Student: The target is a HEAT repeat domain-containing protein from Heteroscleromorpha, possibly a single domain of it: MCDETISEYIERTYDPSPLRRRRALKELCPCHVRQDIPQIWQRIFQMLGDESGIVRDQALHALGDGSPSHMEAEIVEAAERLYNDPHPDVKKKARRMMNSYRKTGKWNVL

The starting design is a 78-residue minibinder: SSEREFERVLDALSLAEDELERAAAERGVTVGELDPEEVARIQERIGRRVPRRAIRAARRRLEADGLDYAFLERAARR

Predicted starting complex, target first:
């Protein structure tokens, strides 16, 4: 999964199919989020605004699963924006992240 | 679990999308131009692997995203 360029992985996240965008995001996370590559995190943040709820859901999962601590302010702000997301999975995850953050200061709880 | 069942349904939808596009590319046409009987065979083969219970558990979430899963309802194991 890590034998392709970052550009190739990111290109797949622009596919017109939400199913393919979601899959591209899943393929992106195992190999690259641990490396704290700014391009990857920037794209994941952009995907929180995707038109498709399954894509927003996967992006939020990636942020809640292993995002770097230096991005705390941005991640918390994003979860707040998604608190009332119309998609039930996104709303649930955003609220879980915010509730945990308020209680314990931890947001990587997905 | 509900989450595993949802993932299974999304995987089936993704696989169907890939296989129909591959078939269309092989014939030099768009997916919409494929022989309806060929589309039906591909969709049935994929959908038969998806338990009806998984489709029921996922239905609300699929509809919230506007995903077309009608072929799964038709093909589901009976």
């Amino acid at each position: 999964m890590c034998d392709e360029t970052i550009s190739e992985y990111i290109e797949r996240t622009y596919d017109p199919s939400p199913l393919r965008r979601r899959r591209a995001l899943k393929e992106l996370c195992p190999c690259h989020v641990r490396q704290d590559i700014p391009q990857i995190w920037q794209r994941i943040f952009q995907m929180l605004g995707d038109e498709s709820g399954i894509v927003r859901d996967q992006a939020l999962h990636a942020l809640g699963d292993g995002s770097p601590s230096h991005m705390e302010a941005e991640i918390v702000e994003a979860a707040e924006r998604l608190y009332n997301d119309p998609h039930p999975d996104v709303k649930k995850k955003a609220r879980r992240m915010m509730n945990s953050y308020r209680k314990t200061g931890k947001w990587n709880v997905l | 679990s509900s989450e595993r069942e949802f993932e299974r349904v999304l995987d089936a939808l993704s696989l169907a999308e890939d296989e129909l596009e591959r078939a269309a590319a092989e014939r030099g046409v768009t997916v919409g131009e494929l022989d309806p009987e060929e589309v039906a065979r591909i969709q049935e083969r994929i959908g038969r692997r998806v338990p009806r219970r998984a489709i029921r558990a996922a239905r609300r979430r699929l509809e919230a995203d506007g995903l077309d899963y009608a072929f799964l309802e038709r093909a589901a194991r009976r």

How does it sit?

Tutor: Every structure and binding effect here is a prediction rather than a measurement. The binder's first helix lies along a basic target helix: Glu7, Glu17, Asp18 and Glu21 form salt bridges among the target's Arg20, Arg22, Arg23 and Lys26, while Leu10 and Leu13 rest on target Arg22 and Leu19. On the binder's third helix, Arg61 pairs with target Asp89, and Asp65 hydrogen-bonds to the target's Ser52 to Ile54 stretch.

Student: After Leu13→Trp in the binder, does predicted binding go down?

Tutor: Yes, it goes down. Both side chains pack on target Leu19, but the binder's Glu17 stops packing on target Arg20. The bulky indole may disturb its neighbours.

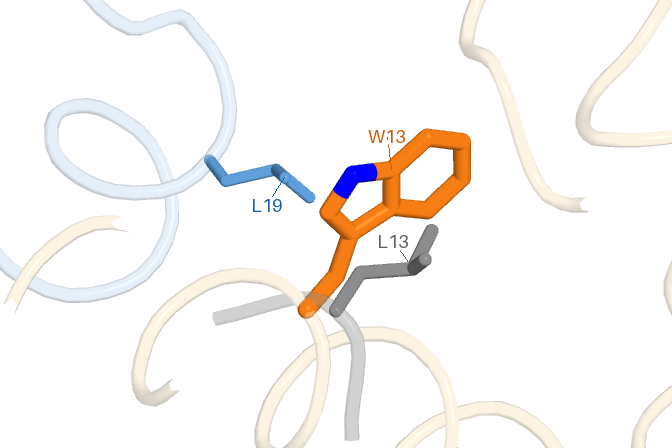
Leu13→Trp beside target Leu19, with the old side chain gray, the new one orange and target residues blue. These views use one predicted model apiece and draw its polar contacts as dashes; only those that persist from model to model count as bonds in the text.

Student: Is the computed effect of Glu5→Asp positive, negative or null?

Tutor: Essentially null. Neither acid makes lasting contact with the target, so shortening this side chain probably matters little.

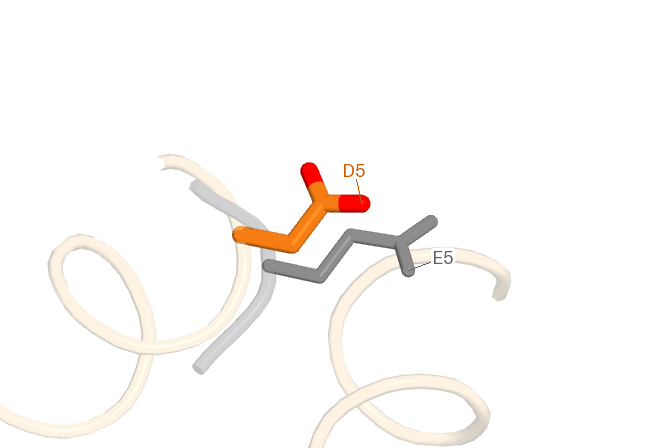
Glu5→Asp, with no target residue near enough to draw.

Student: Is the Glu17→Arg mutant predicted to bind more tightly than the running best?

Tutor: No, far less tightly. Glutamate hydrogen-bonds to target Ser17 and forms a salt bridge with target Arg20. Arginine still touches that serine but puts positive charge beside Arg20, likely turning attraction into repulsion.

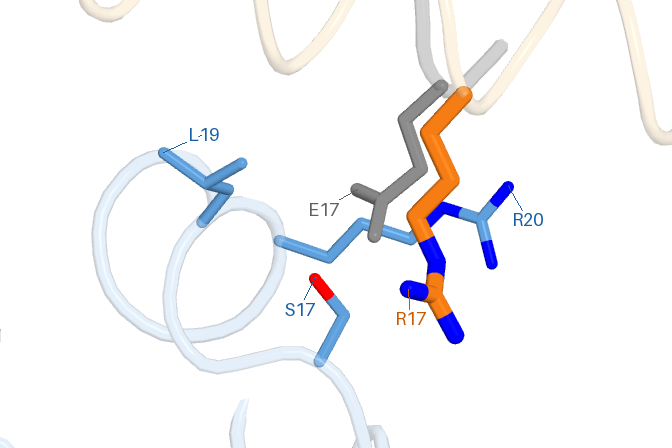
Glu17→Arg with target Ser17, Leu19 and Arg20.

Student: Which direction does modelled binding move with Asp65→Tyr?

Tutor: It stays about flat. Aspartate's hydrogen bonds to target Ser52 and the Gly53 and Ile54 backbone disappear. Tyrosine instead bonds to target Asp57 and Asp89 and packs on Gly53, Ile54 and His87, perhaps an even trade.

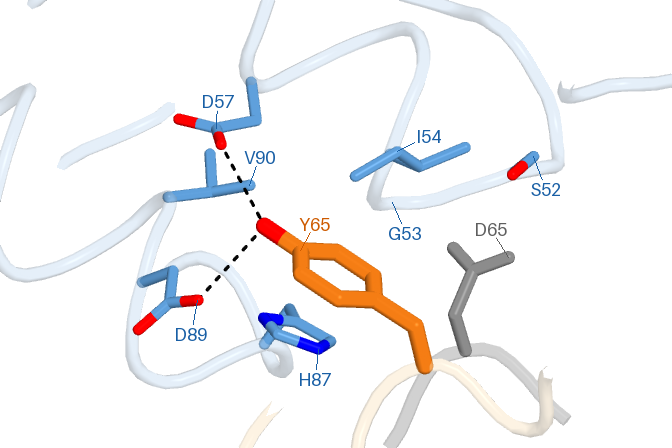
Asp65→Tyr among target residues including Ser52, Ile54, Asp57, His87 and Asp89.

Student: Does Glu7→Val lower the predicted binding?

Tutor: No, it stays roughly level. Salt bridges to target Arg22 and Lys26 vanish, and valine only grazes Arg22. The binder's Phe6 and Leu10 now pack on target Ile54, which may compensate.

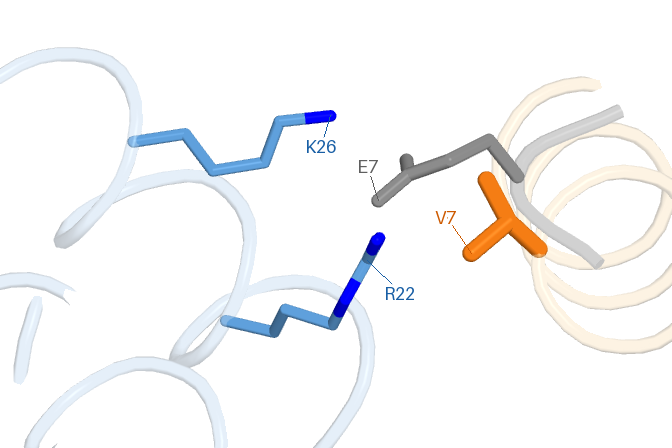
Glu7→Val with target Arg22 and Lys26.

Student: What is the expected effect of Phe6→Leu on affinity?

Tutor: Positive, so this mutant becomes the running best. Phenylalanine only brushes target Ile54 and Asp89, and leucine only Asp89. The binder's Leu10 now reaches target Ile54, and its Arg61 shifts its packing from target Asp89 to His87. The smaller side chain may let the helices settle better.

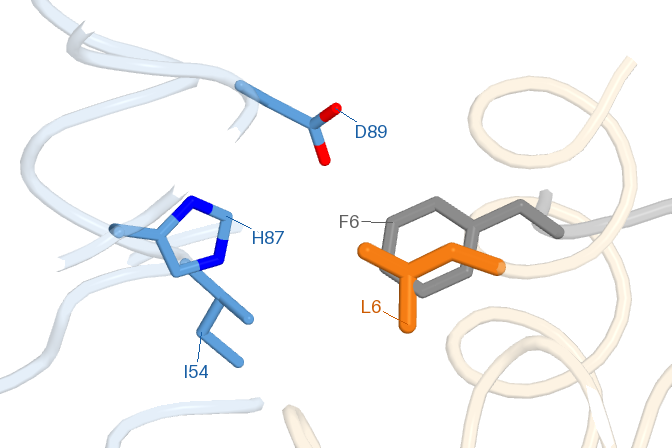
Phe6→Leu near target Ile54, His87 and Asp89.

Student: Does Glu7→Ile bind more tightly than that running best in the model?

Tutor: No, less tightly. A salt bridge with target Lys26 gives way to packing on target Arg22 and Ile54, and the binder adopts a different pose. Since valine is tolerated in the earlier design, lost charge alone seems an incomplete explanation.

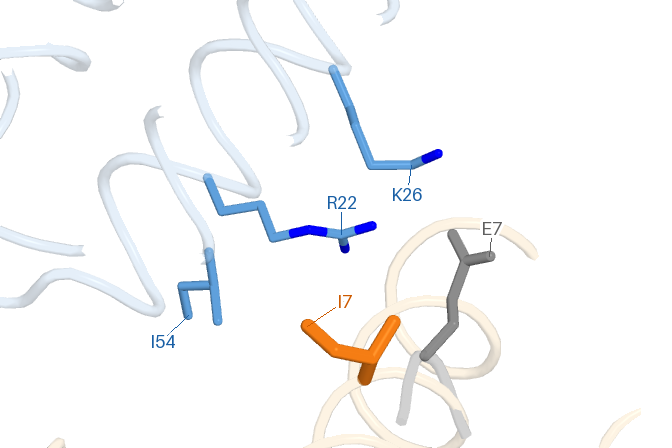
Glu7→Ile with target Arg22, Lys26 and Ile54.

Student: Which way does Asp18→Glu move predicted binding?

Tutor: Hardly anywhere. Aspartate pairs with target Arg20 and Arg23, glutamate only with Arg23. Other binder acids still serve Arg20, which may cushion the loss.

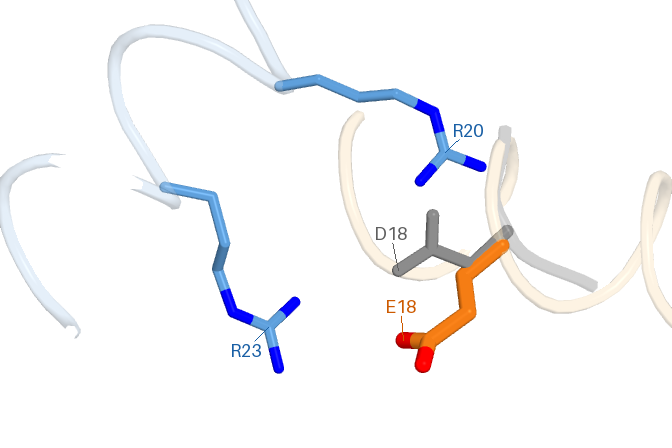
Asp18→Glu with target Arg20 and Arg23.

Student: After Asp65→Thr, does computed binding fall?

Tutor: Yes, it falls. Threonine keeps the packing on target Ile54 but loses the hydrogen bonds to Ser52 and the neighbouring backbone. The binder's Arg61 also leaves target His87 and Pro88, packing on Asp89 instead. Tyrosine gives up the same bonds without penalty, so their loss is unlikely to be the whole cause.

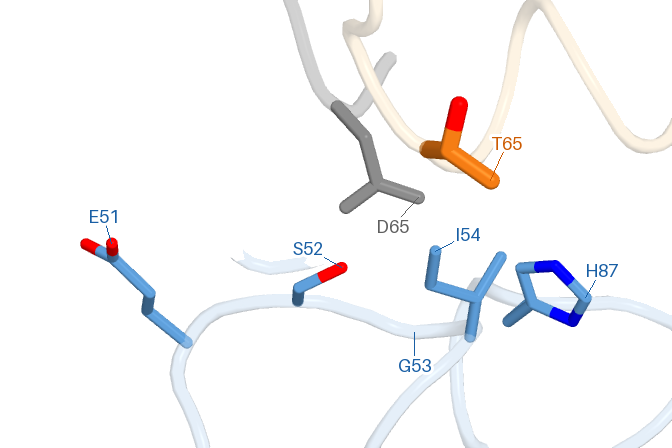
Asp65→Thr near target Glu51, Ser52, Gly53, Ile54 and His87.

Student: Is Leu13→Ala predicted to be positive, negative or null?

Tutor: Strongly negative. Alanine still touches target Leu19, but a methyl group can cover little of it. As with tryptophan, the binder's Glu17 loses its packing on target Arg20. Together, these mutants suggest a site suited to a medium-sized hydrophobe.

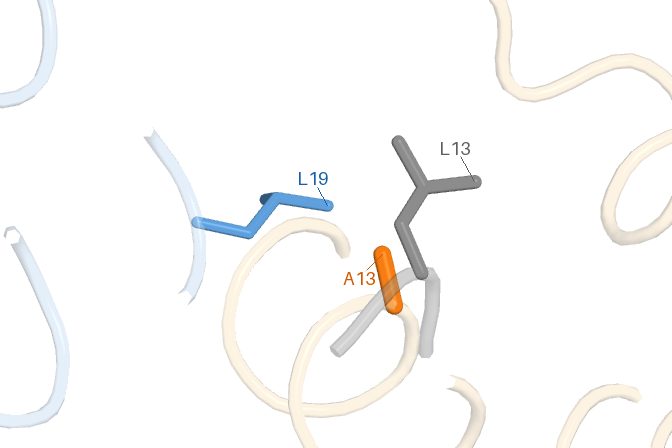
Leu13→Ala beside target Leu19.

Student: Should we expect Asp65→Pro to bind more tightly than the running best?

Tutor: No, about as tightly. Proline drops aspartate's hydrogen bonds and merely skims target Pro18, Glu51 and Ser52, while the binder's Arg61 gains a backbone hydrogen bond with target His87. The contacts don't clearly explain why proline fares better than threonine.

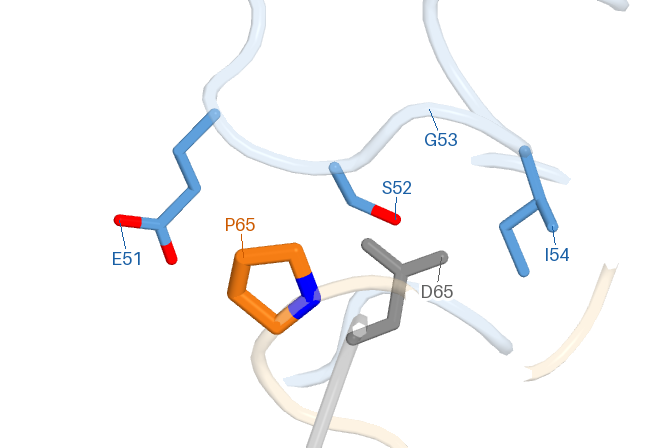
Asp65→Pro with target Glu51, Ser52, Gly53 and Ile54.

Student: Where does modelled binding go with Glu3→Phe?

Tutor: Downward. Glutamate sits close to the target's acidic Asp57 and Asp89 but forms a salt bridge with its Lys93. Phenylalanine hardly reaches that lysine, so the bridge appears to be worth more than relief from repulsion.

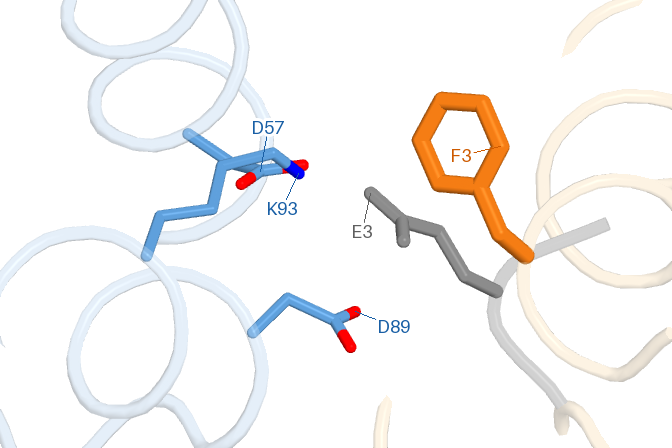
Glu3→Phe with target Asp57, Asp89 and Lys93.

Student: Does predicted binding drop after Ala64→Ile?

Tutor: No, it rises, and the substitution joins Leu6 in the running best. Alanine has no lasting target contact at this stage, whereas isoleucine lightly touches the target loop around Pro86, His87 and Pro88. The binder's Arg61 and Asp65 also gain packing on target Asp89 and Gly53, respectively. The larger hydrophobe may seat the third helix more snugly.

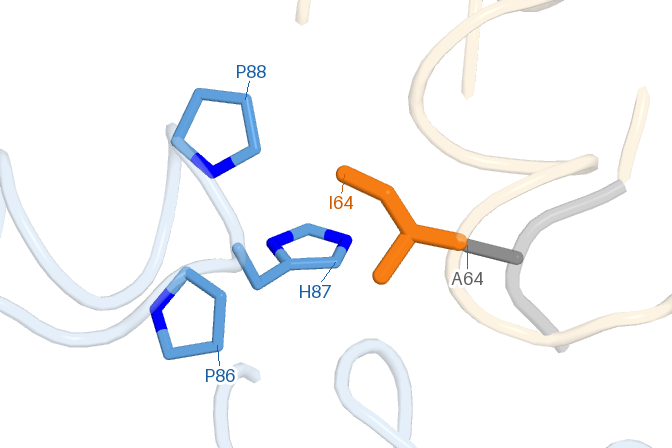
Ala64→Ile beside target Pro86, His87 and Pro88.

Student: What effect is computed for Ile55→Val?

Tutor: About null. Neither residue steadily touches the target, so removing a methyl group plausibly changes little at the interface.

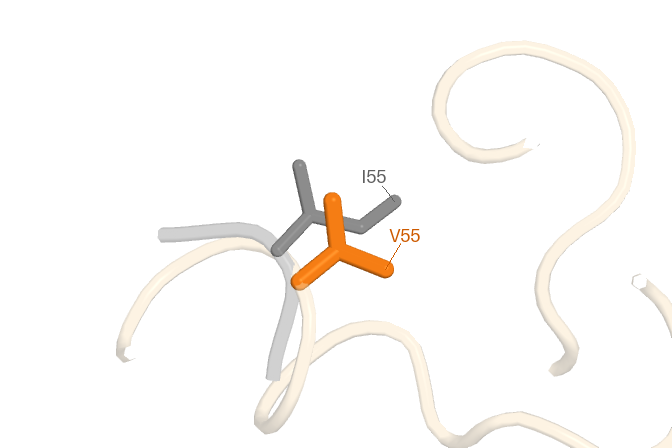
Ile55→Val, with no target residue within drawing range.

Student: Is Ser14→Glu predicted to bind more tightly than the running best?

Tutor: Yes, more tightly, and it is carried forward. Serine just grazes target Leu19 and Arg23, while glutamate packs on both and forms a salt bridge with Arg23. The binder's Asp11 replaces its Asp18 as another partner for that arginine, and its Leu10 gains target Leu19. Glutamate's length and charge both seem to suit this basic patch.

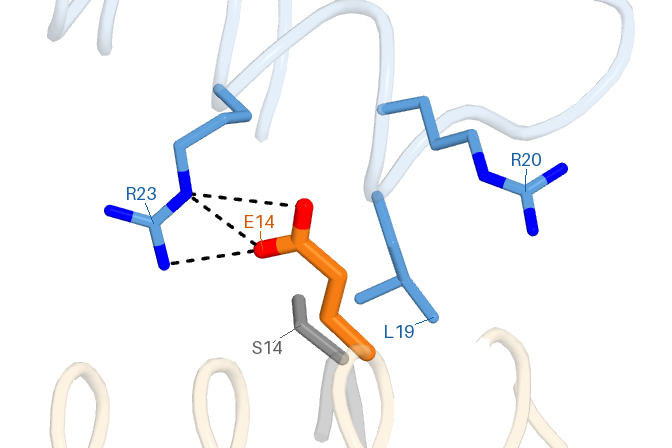
Ser14→Glu with target Leu19, Arg20 and Arg23.

Student: Which direction does expected binding take with Glu17→Ser?

Tutor: Downward. The hydrogen bond to target Ser17 and the salt bridge to target Arg20 both go, leaving only a faint touch on the arginine. A neutral residue costs less than a positive one does in the earlier design, consistent with this site preferring an acid.

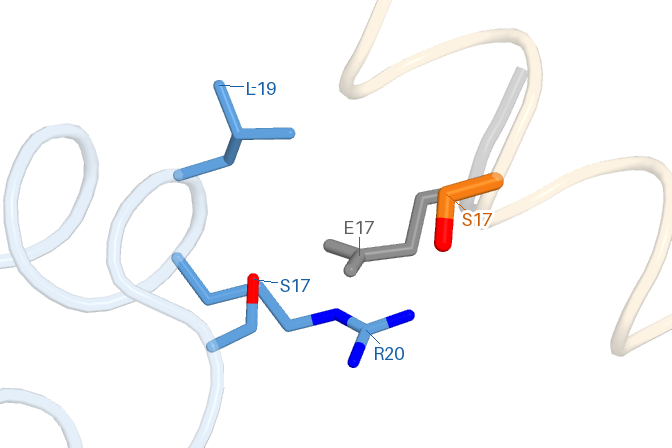
Glu17→Ser in the binder, with the target's Ser17, Leu19 and Arg20.

Student: After Leu10→Phe, does modelled binding weaken?

Tutor: Yes, it weakens. Both residues pack on target Leu19, Arg22 and Ile54, but the binder's Asp11 loses its salt bridge to target Arg22, and its Glu17 stops packing on target Arg20. The ring may crowd a space that leucine already fills.

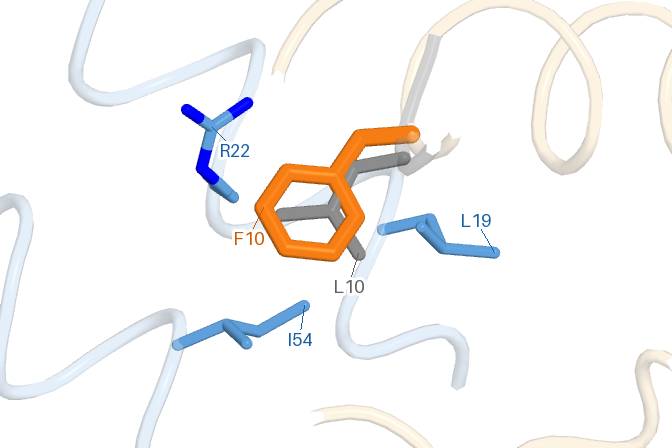
Leu10→Phe with target Leu19, Arg22 and Ile54.

Student: Is the predicted effect of Glu7→Tyr positive, negative or null?

Tutor: Negative. Tyrosine trades salt bridges with target Arg22 and Lys26 for hydrogen bonds to target Asp57 and Lys93. The binder's Asp11 and Glu14 turn from target Arg23 toward Lys26, and its Leu10 loses target Leu19. Perhaps the ring displaces the helix, whereas little valine can be accommodated.

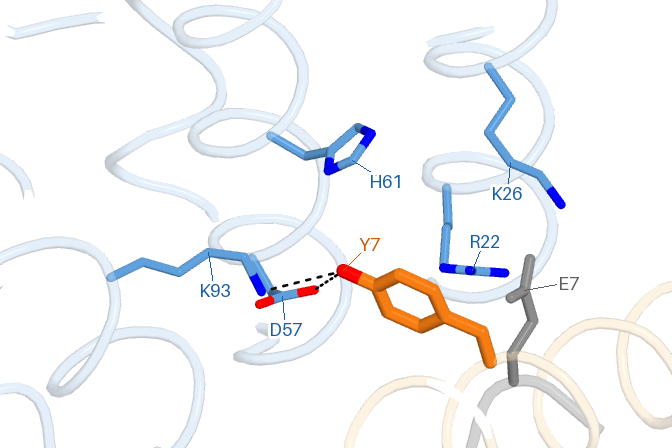
Glu7→Tyr with target Arg22, Lys26, Asp57, His61 and Lys93.

Student: Which design comes out best overall?

Tutor: The one carrying Phe6→Leu, Ala64→Ile and Ser14→Glu. It is predicted to bind far better than the start, with a confidently modelled interface.

Its sequence is: SSERELERVLDALELAEDELERAAAERGVTVGELDPEEVARIQERIGRRVPRRAIRAARRRLEIDGLDYAFLERAARR

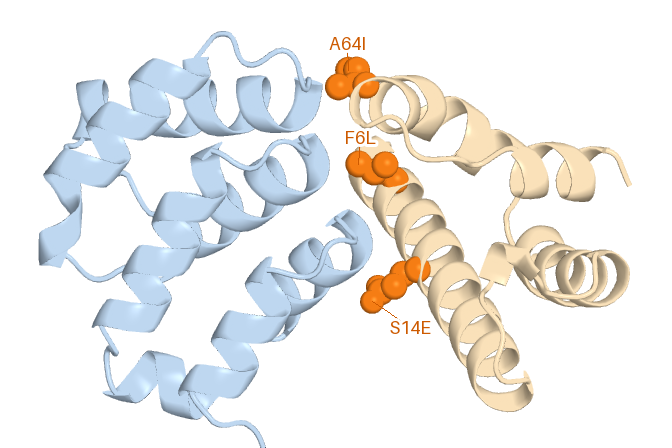
The final complex, with the target pale blue, the binder pale orange and side chains that differ from the start as orange spheres.

Student: So what does this target want from a binder?

Tutor: The predictions favor an acidic first helix facing the target's Arg20, Arg22, Arg23 and Lys26. Glutamate is preferred at binder positions 14 and 17, supported by acids at 7, 11, 18 and 21, and at position 3 it reaches target Lys93. Among these charges, leucines at binder positions 10 and 13 cover target Leu19, with Leu10 also meeting Ile54. Leucine is favored over phenylalanine at binder position 6.

On the third helix, the models favor isoleucine over alanine at position 64, against the target's His87 loop, with the binder's Arg61 paired to target Asp89. Binder position 65 accepts aspartate, tyrosine or proline.

The changes predicted to cost most are a positive charge at binder position 17 and shrinking Leu13 to alanine. The models also advise against aromatic rings at binder positions 3, 7, 10 and 13, isoleucine at 7, serine at 17 and threonine at 65.